# Side-chain substitutions in a minibinder against MazF

The target is the mRNA interferase MazF from Lactobacillaceae.

Target sequence: MVRIMVEKTLSIKPGSVYWIDVEPHSGREQGGHLVSENNIRRPVVVVSNERYNEHNMALVFACTSTNKKNRYLLPIMLKKPSNIILSQILGYDMVSRNAQYMGFDVGQETLSYLRNIVMQYI

Starting binder: SAFDRLWLSEKYRVANRAFRRAARPYRRAVARGGPDDPESRRLLRDVKRAQRQLEAVLAEAFSN

Every structure and binding outcome here is computed, and none comes from measurement.

## 1. p.Gln51Asn

The p.Gln51Asn mutant's predicted affinity falls sharply. Gln51, in the binder's third helix, rests against target Ile76 and hydrogen-bonds to the backbone of Met77. The mutant cannot be placed reliably on the target. Asparagine keeps the amide but is one carbon shorter, so it may not reach that backbone.

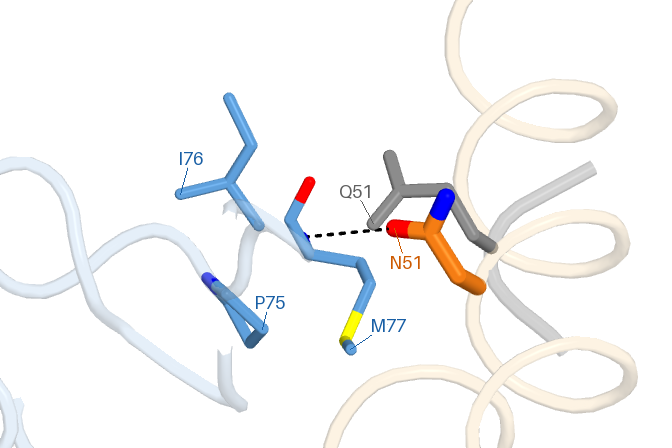
Position 51 in p.Gln51Asn beside target Pro75, Ile76 and Met77, with the old side chain gray, the new one orange and target residues blue. Only one of the repeated predictions is pictured each time, with dashes for its possible hydrogen bonds; the discussion ignores those that don't recur across predictions.

## 2. p.Phe19Ile

With p.Phe19Ile, the modelled interaction is undermined. Phe19, in the binder's second helix, spreads across target Pro75, Ile76, Met77 and Pro81, whereas isoleucine reaches only Pro75. This nonpolar patch appears to need a broad side chain as well as a hydrophobic one.

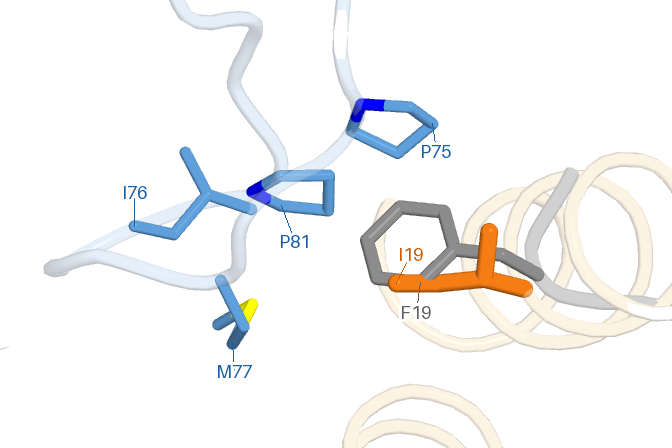
The p.Phe19Ile substitution with target Pro75, Ile76, Met77 and Pro81.

## 3. p.Phe19Lys

The p.Phe19Lys change is predicted to hurt binding severely. The ring that covers the target's Pro75 to Pro81 patch is gone, and no dependable binding arrangement emerges. Lysine lacks a broad face, as isoleucine does, and probably adds the cost of burying a charge.

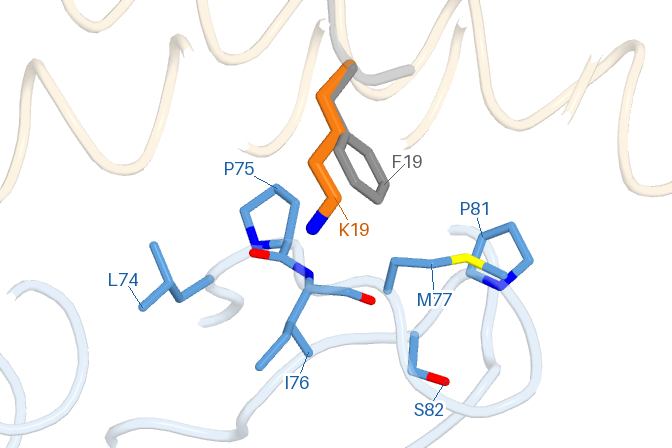
The p.Phe19Lys mutant laid onto the earlier pose, near target Pro75, Ile76, Met77 and Pro81.

## 4. p.Arg20Ser + p.Leu58Phe

The model estimates that p.Arg20Ser + p.Leu58Phe greatly diminishes binding. In the running best, Arg20 hydrogen-bonds to the backbone of target Lys68 and lies along Lys69, while Leu58 meets target Leu74 and Tyr113. The mutant's placement is uncertain. Serine may be too short or phenylalanine too bulky, but their effects cannot be separated.

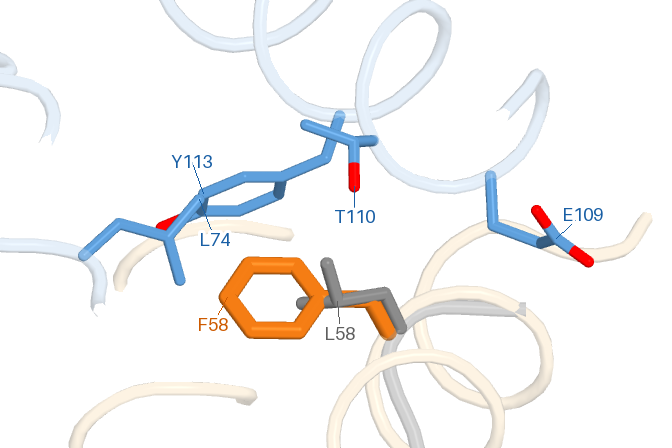
The p.Leu58Phe substitution laid onto the earlier pose, near target Leu74, Glu109, Thr110 and Tyr113.

## 5. p.Leu6Val + p.Arg27Tyr

Put simply, p.Leu6Val + p.Arg27Tyr is expected to make the binder hold far less tightly. Valine, in the first helix, keeps leucine's contact with target Tyr113. Tyrosine, in the second, still touches target Pro81 but loses arginine's contact with Asn67 and its hydrogen bonds to the Ser65 and Pro81 backbones. Those losses are a plausible cause, although the smaller valine may also contribute.

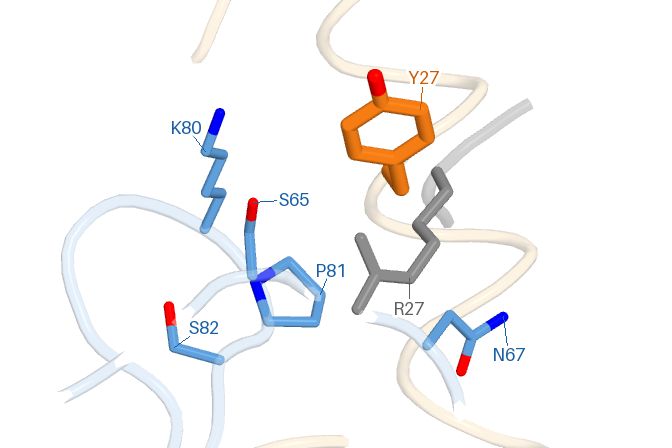
The p.Arg27Tyr substitution with target Ser65, Asn67 and Pro81.

## 6. p.Phe3Pro

The p.Phe3Pro mutant is a keeper: it is predicted to bind better and becomes the running best. Proline retains phenylalanine's contacts with target Tyr72, Leu86 and Ile117 and gives up Tyr121. Elsewhere, binder Arg27 gains a hydrogen bond to target Asn67. Proline is well suited to the first turn of a helix, and its compact ring may seat this end of the binder more comfortably.

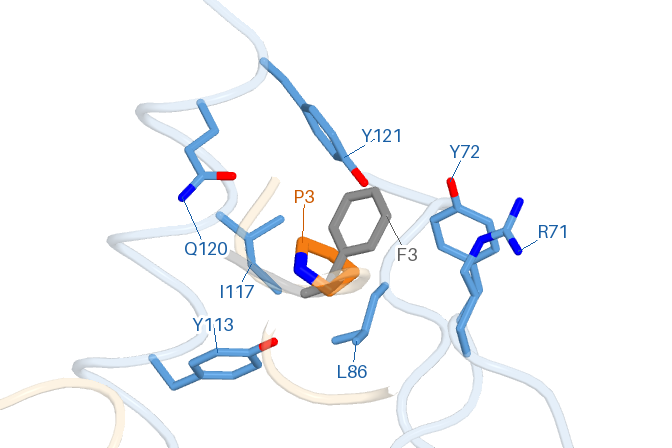
The p.Phe3Pro substitution with target Tyr72, Leu86, Ile117 and Tyr121.

## 7. p.Glu55Asp

The p.Glu55Asp mutant's predicted affinity is essentially maintained, and the running best stays in place. Either acid at this third-helix position puts a negative charge near target Glu109, so shortening the side chain probably leaves any repulsion unresolved. Binder Leu58 gains a contact with Glu109, to no evident benefit.

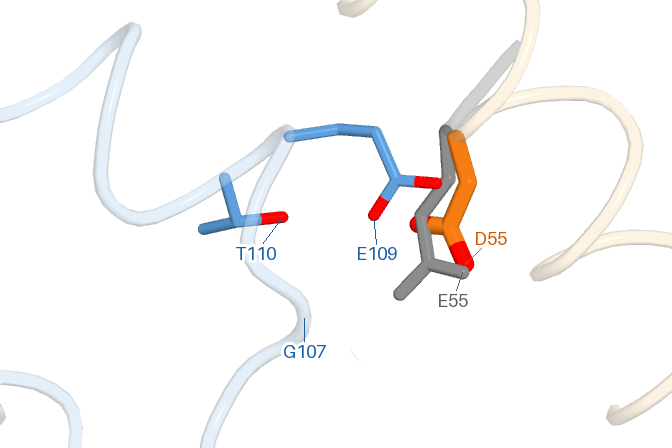
The p.Glu55Asp substitution with target Gly107, Glu109 and Thr110.

## 8. p.Ala2Leu + p.Arg5Glu

With p.Ala2Leu + p.Arg5Glu, the computed interaction is reinforced, and both substitutions join Pro3 in the running best. Leucine preserves alanine's backbone hydrogen bonds to target Tyr113 and Gln120, and adds side-chain contact with Tyr113, Asn116, Ile117 and Gln120. Arg5 only grazes target Gln120, and Glu5 has no persistent partner. Fuller coverage of the target helix is an attractive explanation, but neither substitution is tested alone.

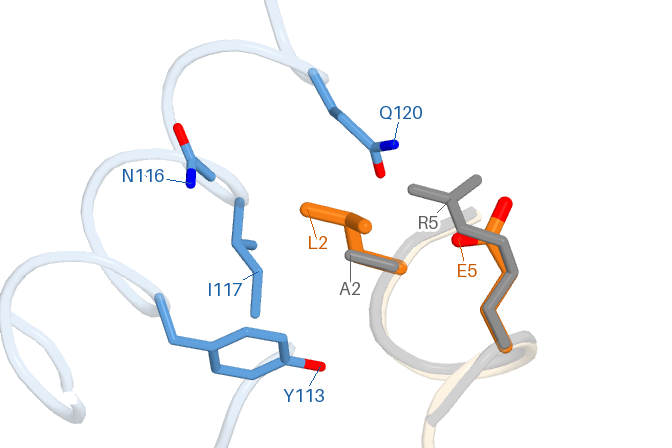
The p.Ala2Leu + p.Arg5Glu substitutions with target Tyr113, Asn116, Ile117 and Gln120.

## 9. p.Asn16Ile

The p.Asn16Ile change hurts predicted binding. Both side chains touch target Pro75 from the second helix, so the differences lie elsewhere. Binder Leu2 loses its hydrogen bond to target Tyr113 and its contacts with Tyr113 and Asn116, meeting Tyr72 and Tyr121 instead. Binder Trp7 gains target Leu86. The branched isoleucine may shift the first helix unfavorably, though the local contacts do not show how.

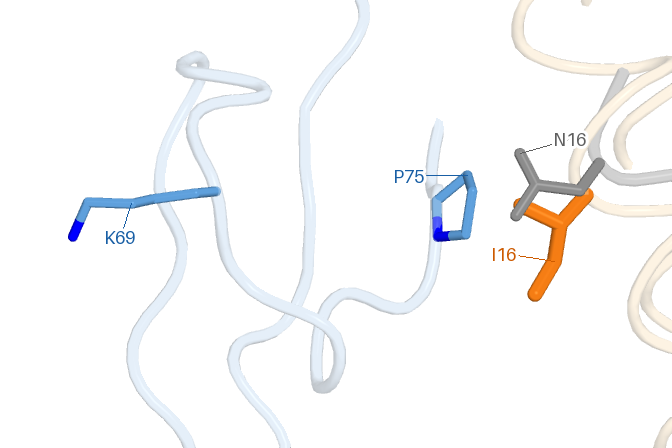
The p.Asn16Ile substitution with target Lys69 and Pro75.

## 10. p.Gln51Arg

By the model's estimate, p.Gln51Arg diminishes binding drastically. Glutamine fits against target Ile76 and bonds to the Met77 backbone, but the arginine mutant finds no convincing position. Since both a shorter amide and a longer, charged side chain fare badly, this site seems to require glutamine's particular reach and bonding geometry.

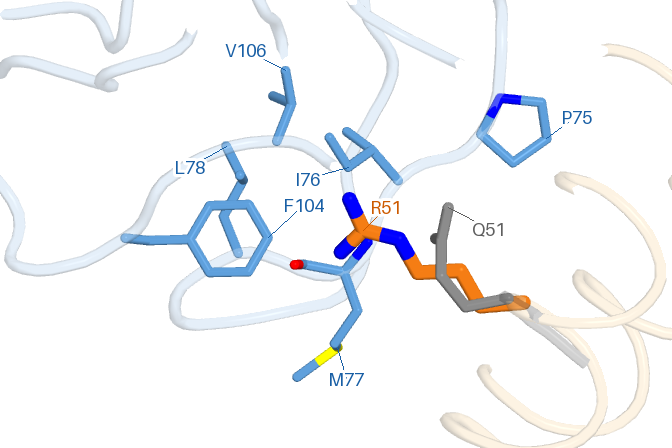
The p.Gln51Arg mutant laid onto the earlier pose, near target Ile76, Met77 and Leu78.

## 11. p.Ala59Leu

In short, p.Ala59Leu is predicted to loosen the binder's grip considerably. Ala59, in the third helix, sits against target Glu109. The mutant adopts a different pose, in which Leu59 touches target Gln120 and makes a backbone hydrogen bond with Tyr113. The original arrangement may have room for only a small side chain here.

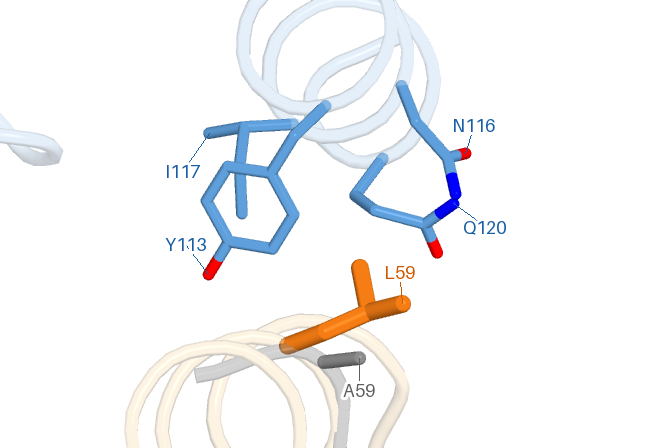
The p.Ala59Leu substitution, with the old binder laid onto the new pose, near target Tyr113, Asn116, Ile117 and Gln120.

## 12. p.Arg27Gln

The p.Arg27Gln mutant is dropped, as it is predicted to bind worse. Glutamine still touches target Pro81 but loses arginine's hydrogen bonds to Asn67 and the Pro81 backbone. Binder Asn16 also parts from target Pro75. Tyrosine likewise keeps only the Pro81 contact, which suggests that bridging these target residues takes arginine's length and multiple hydrogen-bond donors.

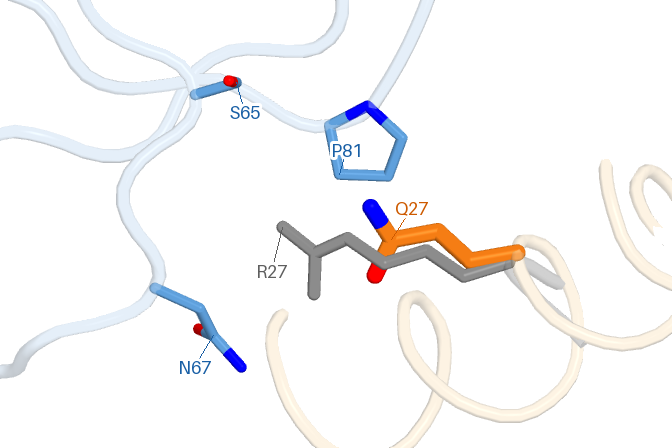
The p.Arg27Gln substitution with target Ser65, Asn67 and Pro81.

## 13. p.Val47Tyr

The p.Val47Tyr mutant's computed affinity decreases steeply. Val47, in the third helix, touches target Met77, which binder Phe19, Tyr26 and Leu44 also surround. With tyrosine, the complex is poorly defined, probably because a large ring overfills this crowded space.

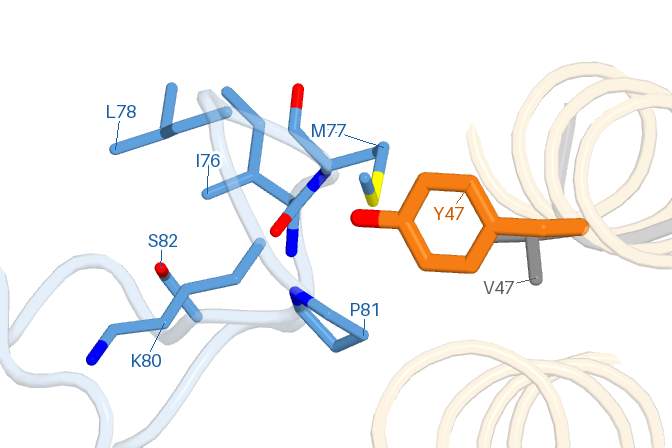
The p.Val47Tyr mutant laid onto the earlier pose, near target Ile76, Met77 and Pro81.

## 14. p.Leu6Trp

With p.Leu6Trp, the predicted interaction is badly undermined. Leu6 lies against target Tyr113, as do binder Leu2, Leu58 and Phe62. The tryptophan mutant yields no trustworthy pose, suggesting that this cluster suits a medium-sized nonpolar side chain and cannot absorb an indole.

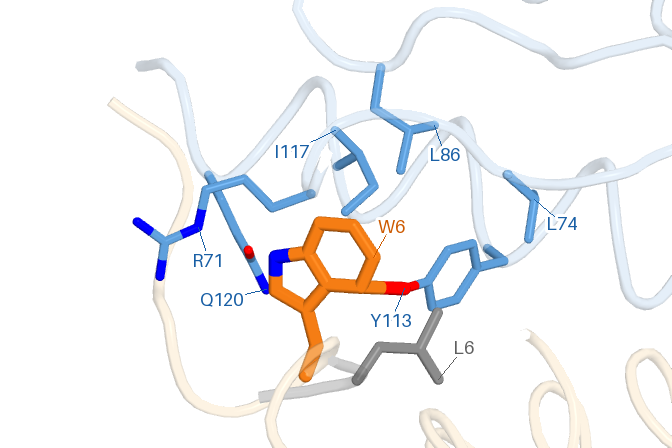
The p.Leu6Trp substitution with target Leu74, Leu86, Tyr113 and Ile117.

## 15. p.Trp7Arg

The p.Trp7Arg change is expected to hurt binding greatly. Trp7, in the first helix, covers the target loop at Lys69, Asn70 and Arg71. Arginine contacts only Arg71, hydrogen-bonding to its backbone. Binder Tyr12 trades contact with target Leu74 for a hydrogen bond to the Leu73 backbone, Asn16 leaves target Pro75, and Arg20 loses its bond to target Lys68. A broad, neutral ring probably suits this basic loop better than another positive charge.

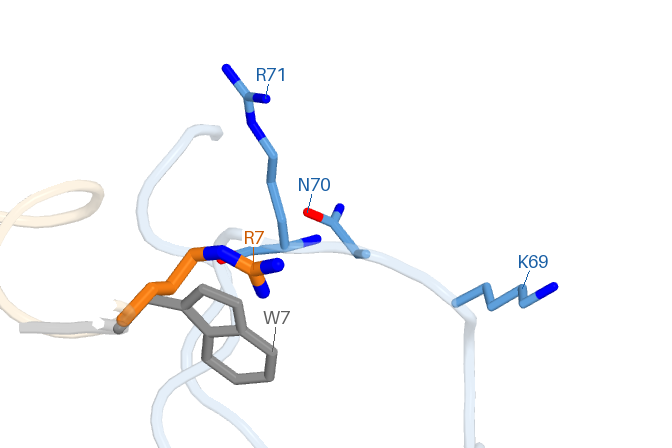
The p.Trp7Arg substitution with target Lys69, Asn70 and Arg71.

## 16. p.Leu6Lys + p.Leu58Ile

The model estimates that p.Leu6Lys + p.Leu58Ile strongly diminishes binding. Lysine loses leucine's hold on target Tyr113 and finds no lasting partner. Ile58 keeps target Leu74 and Tyr113 but loses Thr110. Binder Leu2 forfeits its Tyr113 contact and its backbone bonds to Tyr113 and Gln120, while Tyr12 gains a bond to the target's Leu73 backbone. The cluster around Tyr113 seems to loosen, and either substitution could be responsible.

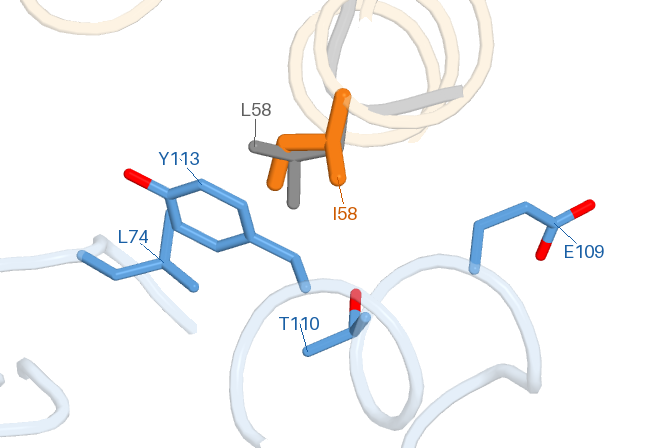
The p.Leu58Ile substitution with target Leu74, Glu109, Thr110 and Tyr113.

## 17. p.Leu58Arg

Put simply, p.Leu58Arg is predicted to make the binder cling far less tightly. Leucine contacts target Leu74, Thr110 and Tyr113, while arginine keeps Leu74 and Tyr113 and hydrogen-bonds to Thr110. Binder Glu55 no longer sits near target Glu109, but Leu2 loses its bond to target Tyr113 and Tyr12 loses target Leu74. The site appears to favor leucine's shape and nonpolar character over an added hydrogen bond.

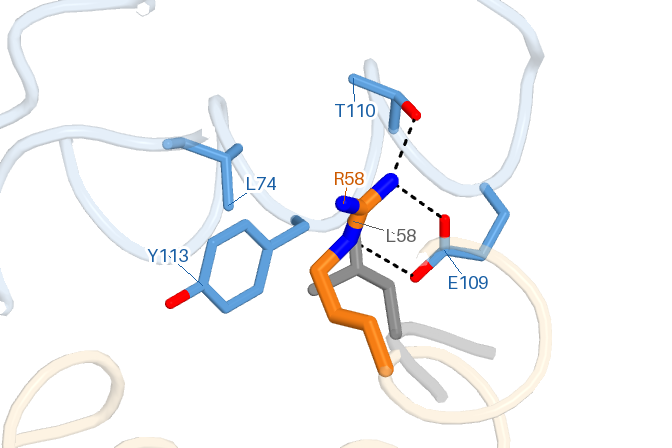
The p.Leu58Arg substitution with target Leu74, Glu109, Thr110 and Tyr113.

## The best design

The overall best is mutant 8, carrying p.Ala2Leu + p.Phe3Pro + p.Arg5Glu. It is predicted to bind far better than the starting binder, with a confidently modelled interface.

Final binder: SLPDELWLSEKYRVANRAFRRAARPYRRAVARGGPDDPESRRLLRDVKRAQRQLEAVLAEAFSN

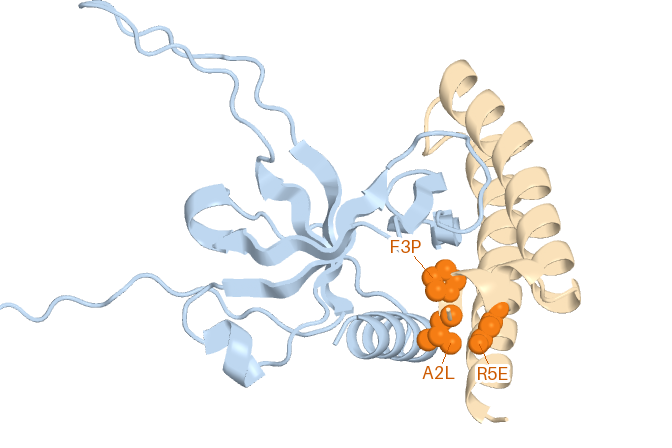
The final complex, with the target pale blue, the binder pale orange and side chains that differ from the start as orange spheres.

## What MazF wants from a binder

Along the target's Pro75 to Pro81 stretch, the predictions favor a broad aromatic ring at binder position 19, a compact hydrophobe at 47, and glutamine at 51 to reach the Met77 backbone. At position 16, asparagine is preferred to isoleucine.

Around target Tyr113 and Ile117, they favor closely fitted nonpolar side chains: proline at binder position 3, leucine at 6 and 58, and leucine at 2, tested only alongside Glu5. Near target Glu109, alanine is preferred to leucine at binder position 59, while the two acids perform alike at 55.

At the target loop from Asn67 to Arg71, they favor tryptophan at binder position 7 and arginine at 27. Binder Arg20 and the salt bridge from Asp4 to target Arg71 also engage this loop, though neither is tested alone.

The predictions argue against extra bulk at binder positions 6, 47 and 59, and against positive charge at 7, 19, 51 and 58. Here, a new hydrogen bond does not appear to repay the loss of a well-fitted nonpolar surface.